Single substitutions in a minibinder against an Algihabitans nuclear transport factor 2 family protein

Target sequence: MDEPMQAPDDPSRQDRTSDAPAQGDTGPNDTERNAEAQAALAEDVEALLATFQDRLLERDFDALRELMTDDFTYVDQKGFTLDRPSLLERERRGAENKPETEIQHRLLSATGDGRSAEALVELRFRTVIRRGSSETVYEGRGRERVTLAREASSWRFKAVVIEEQKMTRNGQAAGEEAIEEMHRGS

Starting binder sequence: MEKKLTEKQKRIAFSYFYHNMVYFKDEEDAVESAIKVHPSFYDGEPSEELIKQFKELYREAKKEYEERRR

Here is the predicted structure of the unmutated complex.
């Protein structure tokens, strides 16, 4: 067995002279308990992400504000930082300009404890902009590092850092000018 | 009392103008938006000095935005 893994504090007392460790003999150990806690965390993070997406689609910006800490920060791929009011205004203006937008998220990992967590999230979007009889389809994929804090028994977003983004315009690789075109809308 | 933006507030306002540049119709729209979004940067009504600082930050952000397009 290669990984041991294990054990952070007392590896020397593992039972070296018996067969491979049996789960039933030891009851839940710290490693199993930690794994169960991390799985529960991942479920909580998934629920928070889904709630945020629902409130965004509803354009309920007061509810979105309450899902974020007062000191929330967002850092884009160029390193510019937005605070909570600044990001929410960007989302409000963006929603006005991009009425046909689909968003999907995928939680890649979540680690933390009962008070703070870090998650890696993949985001995908598809936005359709119509100008007269013309239609342009923008599709994108990004990866975000998310910091979460538990406040008053609720998880809230504390920070988001954009690590990677790619986009296509009508199926062709697209850069920053296409991103600006998409945000201007029709 | 005239209130000036702190250095941290200036950085936040600069980033706000830069990141939202595509949505602003003009400088007046941008400055009015910043006033609305950041009421914690001032007390009561925004002073003429605060408005001047927002205008200067918007112009700096616009210059940076246009320079970074290529």
């Amino acid at each position: 067995m290669d990984e041991p893994m294990q054990a952070p504090d007392d590896p020397s007392r593992q039972d070296r002279t018996s067969d491979a460790p049996a789960q039933g003999d030891t009851g839940p150990n710290d490693t199993e308990r930690n794994a169960e806690a991390q799985a529960a965390l991942a479920e909580d993070v998934e629920a928070l992400l889904a709630t945020f997406q629902d409130r965004l689609l509803e354009r309920d910006f007061d509810a979105l504000r309450e899902l974020m800490t007062d000191d929330f920060t967002y850092v884009d791929q160029k390193g510019f930082t937005l605070d909570r009011p600044s990001l929410l205004e960007r989302e409000r203006r963006g929603a006005e300009n991009k009425p046909e937008t689909e968003i999907q998220h995928r939680l890649l990992s979540a680690t933390g404890d009962g008070r703070s967590a870090e998650a890696l999230v993949e985001l995908r979007f598809r936005t359709v902009i119509r100008r007269g009889s013309s239609e342009t389809v923008y599709e994108g994929r990004g990866r975000e590092r998310v910091t979460l804090a538990r406040e008053a028994s609720s998880w809230r977003f504390k920070a988001v850092v954009i690590e990677e983004q790619k986009m296509t315009r009508n199926g062709q690789a697209a850069g920053e000018e296409a991103i600006e075109e998409m945000h201007r809308g029709s | 009392m005239e209130k000036k933006l702190t250095e941290k507030q200036k950085r936040i306002a600069f980033s706000y103008f830069y990141h939202n540049m595509v949505y602003f119709k003009d400088e007046e729209d941008a400055v009015e938006s910043a006033i609305k979004v950041h009421p914690s940067f001032y007390d009561g009504e925004p002073s003429e000095e605060l408005i001047k600082q927002f205008k200067e930050l918007y112009r700096e952000a616009k210059k940076e935005y246009e320079e970074r397009r290529r």

The target was a nuclear transport factor 2 family protein from Algihabitans. Its site comprised a strand from Phe80 to Asp83, a helical stretch from Pro85 to Asn97, and another carrying Glu180, His183 and Arg184. The 70-residue binder met this surface mainly with its first helix, helped by its other two helices and its loops. All structures and outcomes here were predicted by computer, and none was measured. Each mutant carried one substitution in the binder and was compared with the reference, the best design up to that point.

The first mutant changed Asp29 to Glu in the binder's second helix, where the aspartate formed a salt bridge with target Arg93. It came out ahead in the prediction and became the reference. Glu29 kept the bridge, perhaps at a more comfortable distance thanks to its extra methylene. Elsewhere, binder Ser15 gained contact with target Phe80, and binder Tyr23 lost contact with target Asn97.

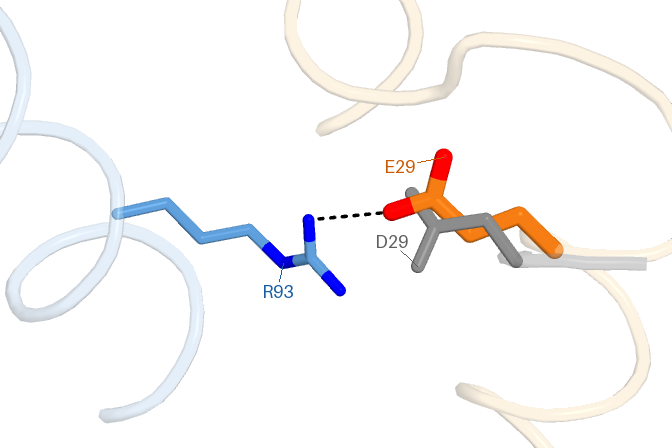
Asp29 to Glu beside target Arg93, with the old side chain in gray, the new one in orange and the target in blue. Dashes in these pictures mark polar contacts in a single prediction; a bond that most other predictions lack is treated as absent in the text.

Val22 to Phe altered a first-helix residue that rested against target Glu180, His183 and Arg184. The mutant fell far behind. It could not be placed on the target with confidence, so crowding by the ring was only a possible explanation.

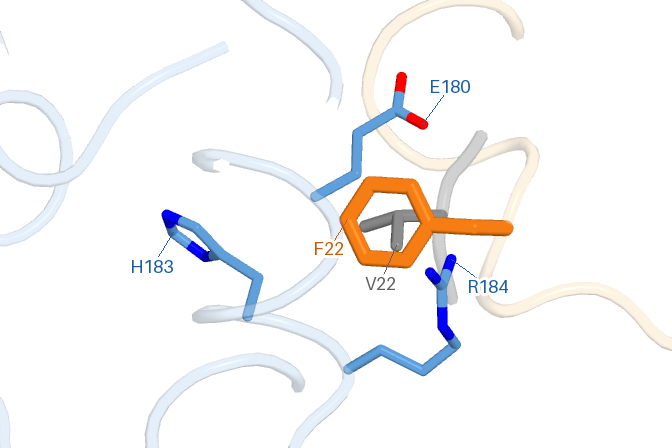
Val22 to Phe, with target Glu180, His183 and Arg184.

Arg68 to Gly removed a third-helix side chain that paired with target Glu176 and lay against the positively charged target Lys78. The prediction put this mutant ahead, and Gly68 was carried forward with Glu29. Glycine only grazed Glu176. Relief from the repulsion between like charges may have outweighed the lost salt bridge.

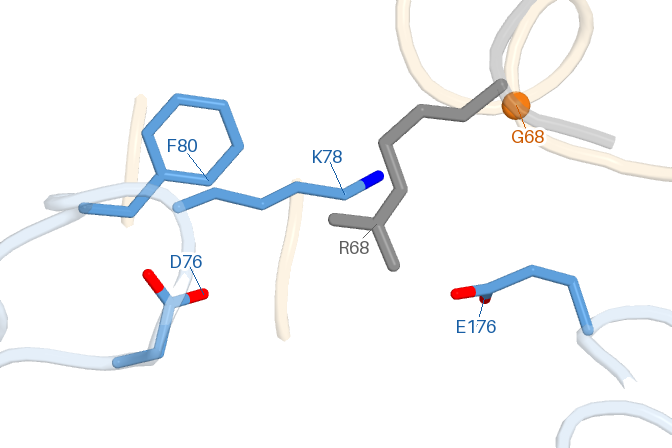
Arg68 to Gly, with target Asp76, Lys78, Phe80 and Glu176.

Val22 to Phe was then tried on the new reference, where the valine touched target Glu180 and Arg184. It came out far behind. The ring lay against target Glu180 and His183, and binder Tyr23 gained a hydrogen bond to the backbone of target Gly94. However, binder Ser15 lost its packing with target Phe80, as did binder Tyr65 and Arg69 with Glu180, suggesting that the added bulk unsettled other parts of the interface.

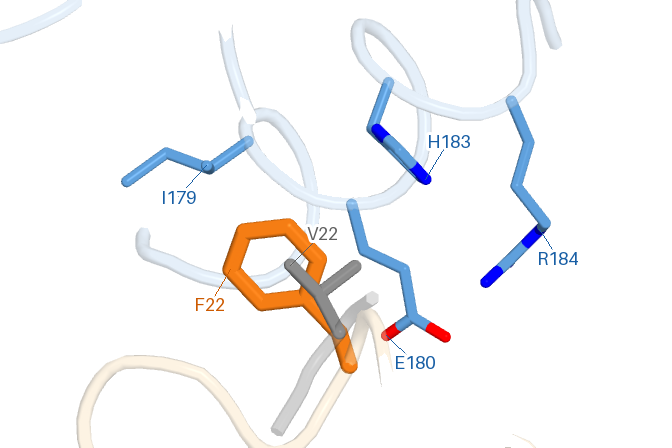
Val22 to Phe, with target Ile179, Glu180, His183 and Arg184.

Tyr23 to Ser replaced a first-helix ring that spanned target Arg93, Gly94, Asn97 and His183 and hydrogen bonded to that histidine. This mutant trailed by a wide margin. Serine made only a hydrogen bond to Arg93, which binder Asn20 now also touched, while binder Val22 and Arg69 lost their packing with target Glu180. Serine was probably too short to link the two target helices.

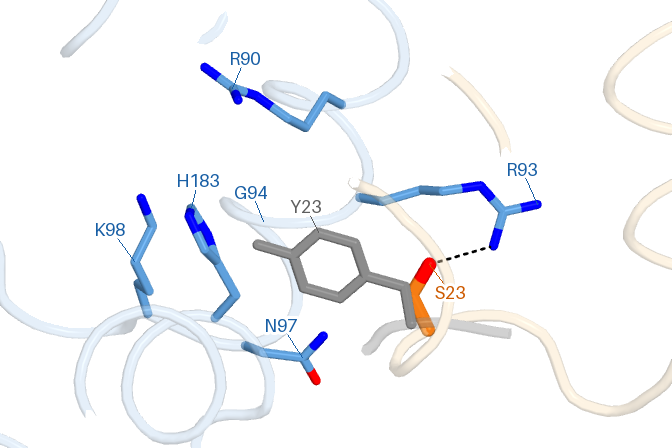
Tyr23 to Ser, with target Arg93, Gly94, Asn97 and His183.

His19 to Ala shortened a first-helix residue that hydrogen bonded to target Asp76 and also touched target Leu82 and Arg90. It came out ahead, and Ala19 joined Glu29 and Gly68 in the reference. Alanine kept only the Leu82 contact. A methyl group may suit that leucine better than a bulky polar ring, whose hydrogen bond need not repay the cost of shedding water.

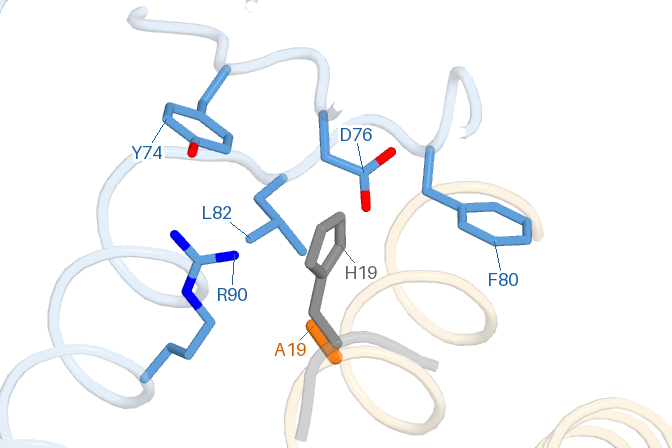
His19 to Ala, with target Asp76, Leu82 and Arg90.

Next came Tyr23 to Val, with the tyrosine still touching target Arg93, Gly94 and Asn97 and bonded to target His183. The prediction left it far behind. No reliable arrangement of the complex emerged, but valine, like serine, presumably lacked the reach of the ring and its hydroxyl.

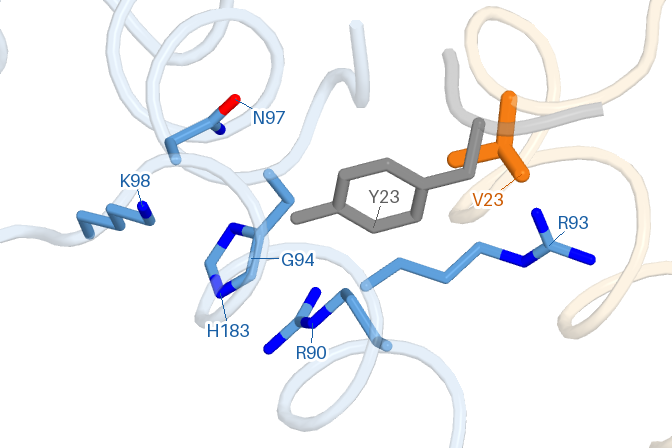
Tyr23 to Val, with target Arg93, Gly94, Asn97 and His183.

Phe14 to His exchanged a first-helix ring that leaned on target Phe80. The mutant finished about level with the reference, so Phe14 stayed. Histidine made the same contact, suggesting that a smaller, more polar ring could serve there.

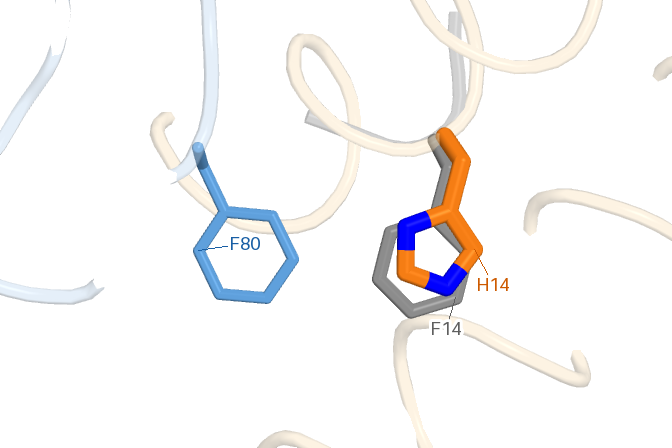
Phe14 to His beside target Phe80.

Tyr16 to Phe took the hydroxyl off a first-helix residue lying against target Ser86 and Glu89. The prediction hardly moved, and the tyrosine was kept. Phenylalanine preserved both contacts, so the hydroxyl probably contributed little.

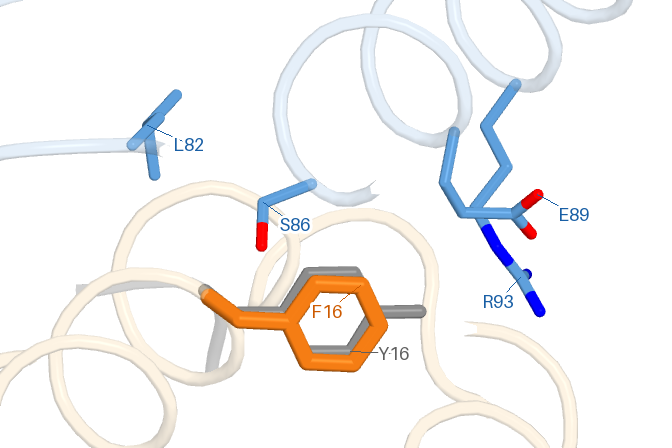
Tyr16 to Phe, with target Leu82, Ser86, Glu89 and Arg93.

Val22 to Lys introduced a charge where the valine now touched target His183 and Arg184. This mutant came out far behind, and its position on the target was uncertain. Repulsion from Arg184 may have contributed, but lysine and phenylalanine are both larger than valine, making limited room the simpler shared explanation.

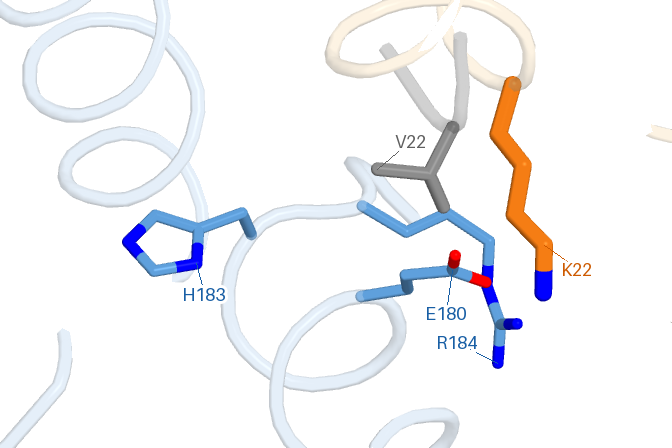
Val22 to Lys, with target Glu180, His183 and Arg184.

In the second helix, Val37 to Tyr enlarged a residue that sat against target Pro85 and Glu89. It landed far behind the reference. Tyrosine touched Glu89 and hydrogen bonded to it but lost Pro85, suggesting that a compact nonpolar fit against the proline mattered more than the new bond.

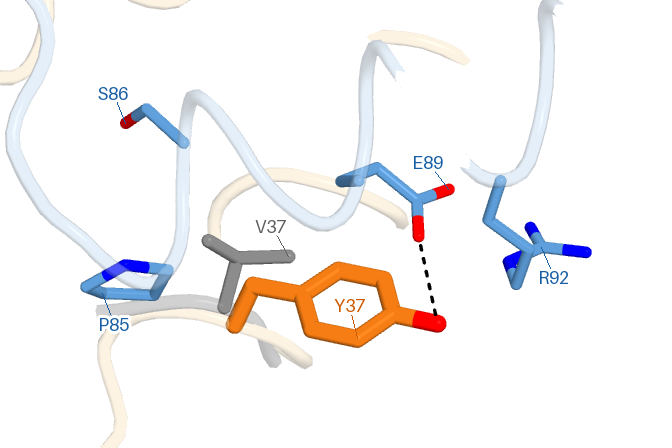
Val37 to Tyr, with target Pro85, Ser86, Glu89 and Arg92.

His38 to Phe changed the adjoining loop residue, which hydrogen bonded to target Asp83 and Ser86. The prediction placed the mutant far behind. Phenylalanine still touched Ser86 but made neither bond. Its ring lacks histidine's nitrogen atoms, which probably explained the drop.

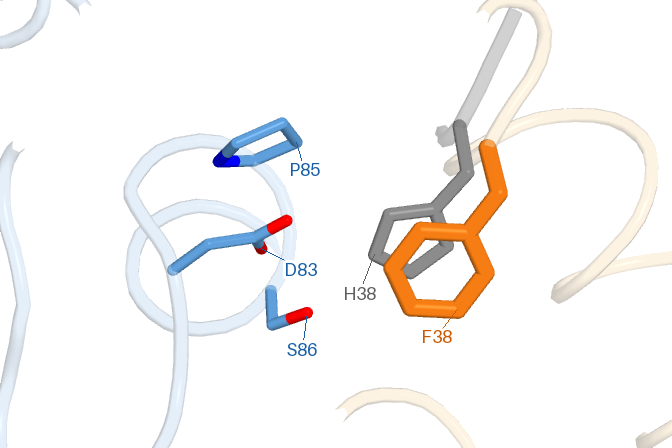
His38 to Phe, with target Asp83, Pro85 and Ser86.

Tyr18 to Gln replaced a first-helix residue that contacted target Lys78 and Phe80 and hydrogen bonded to the lysine. The result was roughly a tie, leaving the reference unchanged. Glutamine retained only Phe80, so the interactions with Lys78 appeared dispensable.

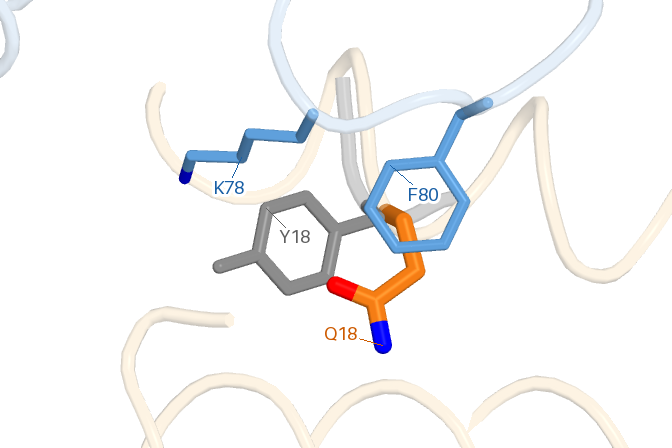
Tyr18 to Gln, with target Lys78 and Phe80.

Glu29 to Trp put a large neutral ring in place of the acid paired with target Arg93. It came out far behind. Tryptophan found no lasting contact with the target, and binder Tyr23 lost touch with target Gly94. Since both aspartate and glutamate had formed the salt bridge, the missing negative charge was the likely cause.

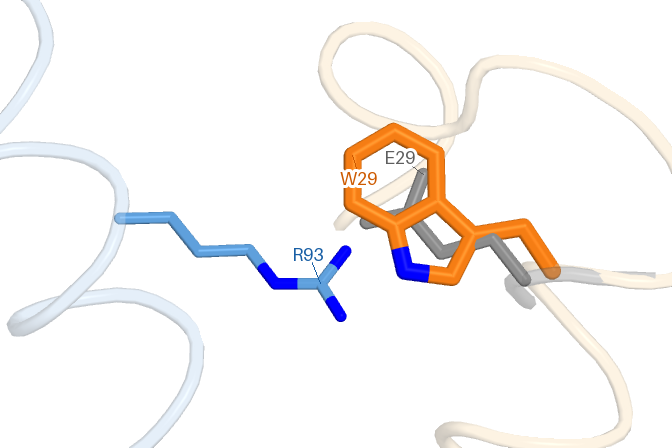
Glu29 to Trp beside target Arg93.

Asn20 to Glu added an acid to the first helix, where asparagine rested on target Arg90. This mutant also fell far behind. Glu20 kept that contact and formed a salt bridge with target Arg93, but binder Glu29 lost its own. Binder Tyr23 lost both its contact with target Gly94 and its hydrogen bond to target His183. The new acid seemed to compete for an arginine that already had a partner.

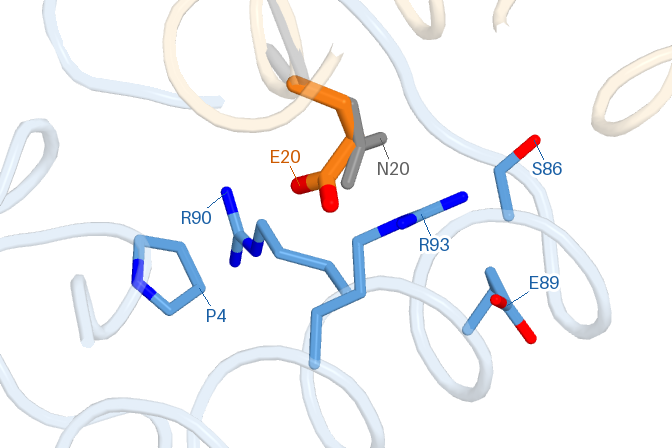
Asn20 to Glu, with target Ser86, Glu89, Arg90 and Arg93.

Ile12 to Thr placed a smaller, polar side chain where the first helix touched target Asp83. It came out about even and was not adopted. Threonine held the same contact, suggesting little need for isoleucine's extra nonpolar surface.

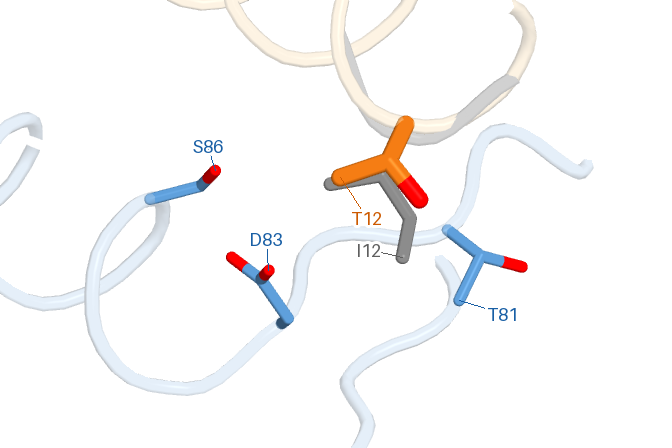
Ile12 to Thr, with target Thr81, Asp83 and Ser86.

His38 to Ala removed the loop ring that hydrogen bonded to target Asp83 and Ser86. The mutant ended far behind in the prediction. Alanine had no stable target contact, the binder shifted on the site, and binder Arg69 lost its packing with target Glu180. Together with the phenylalanine mutant, this suggested that histidine's hydrogen bonds were what mattered here.

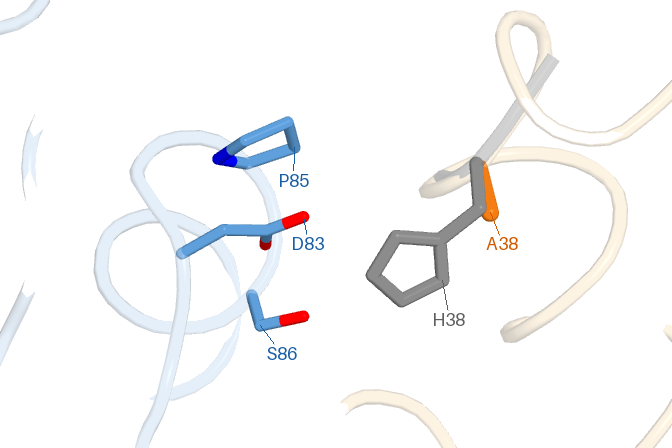
His38 to Ala, with target Asp83, Pro85 and Ser86.

The best design overall combined Asp29 to Glu, Arg68 to Gly and His19 to Ala. It came out far ahead of the starting binder, and its interface was predicted with confidence.

Final binder sequence: MEKKLTEKQKRIAFSYFYANMVYFKDEEEAVESAIKVHPSFYDGEPSEELIKQFKELYREAKKEYEEGRR

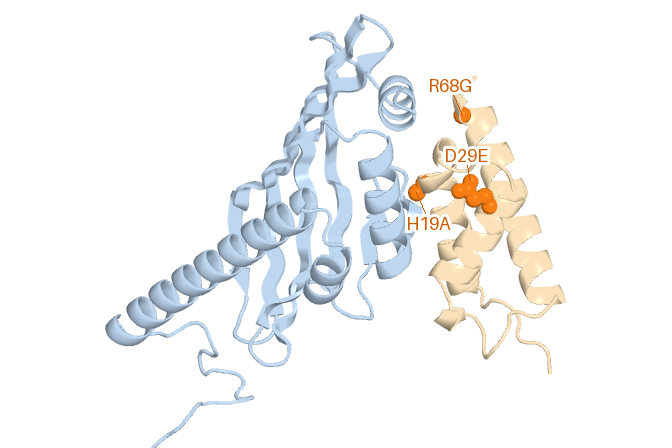
The final complex, with the target in pale blue, the binder in pale orange and the side chains that differ from the start as orange spheres.

Against this target, the predictions favored a binder with tyrosine at position 23 to span the two target helices, glutamate at 29 to pair with target Arg93, and histidine at 38 to hydrogen bond with target Asp83 and Ser86. They also favored compact nonpolar side chains: binder Ala19 against target Leu82, binder Val22 against target His183 and Arg184, and binder Val37 against target Pro85 and Glu89. At binder position 68, glycine was preferred to an arginine close to target Lys78. Binder positions 12, 14, 16 and 18 each tolerated the one alternative tried.

The predictions argued against enlarging binder residues 22 or 37, shrinking 23, removing the charge at 29 or the hydrogen bonds at 38, and adding a competing acid at 20. Several mutants gained a polar interaction and still fell far behind, so each new contact is best weighed against those it displaces.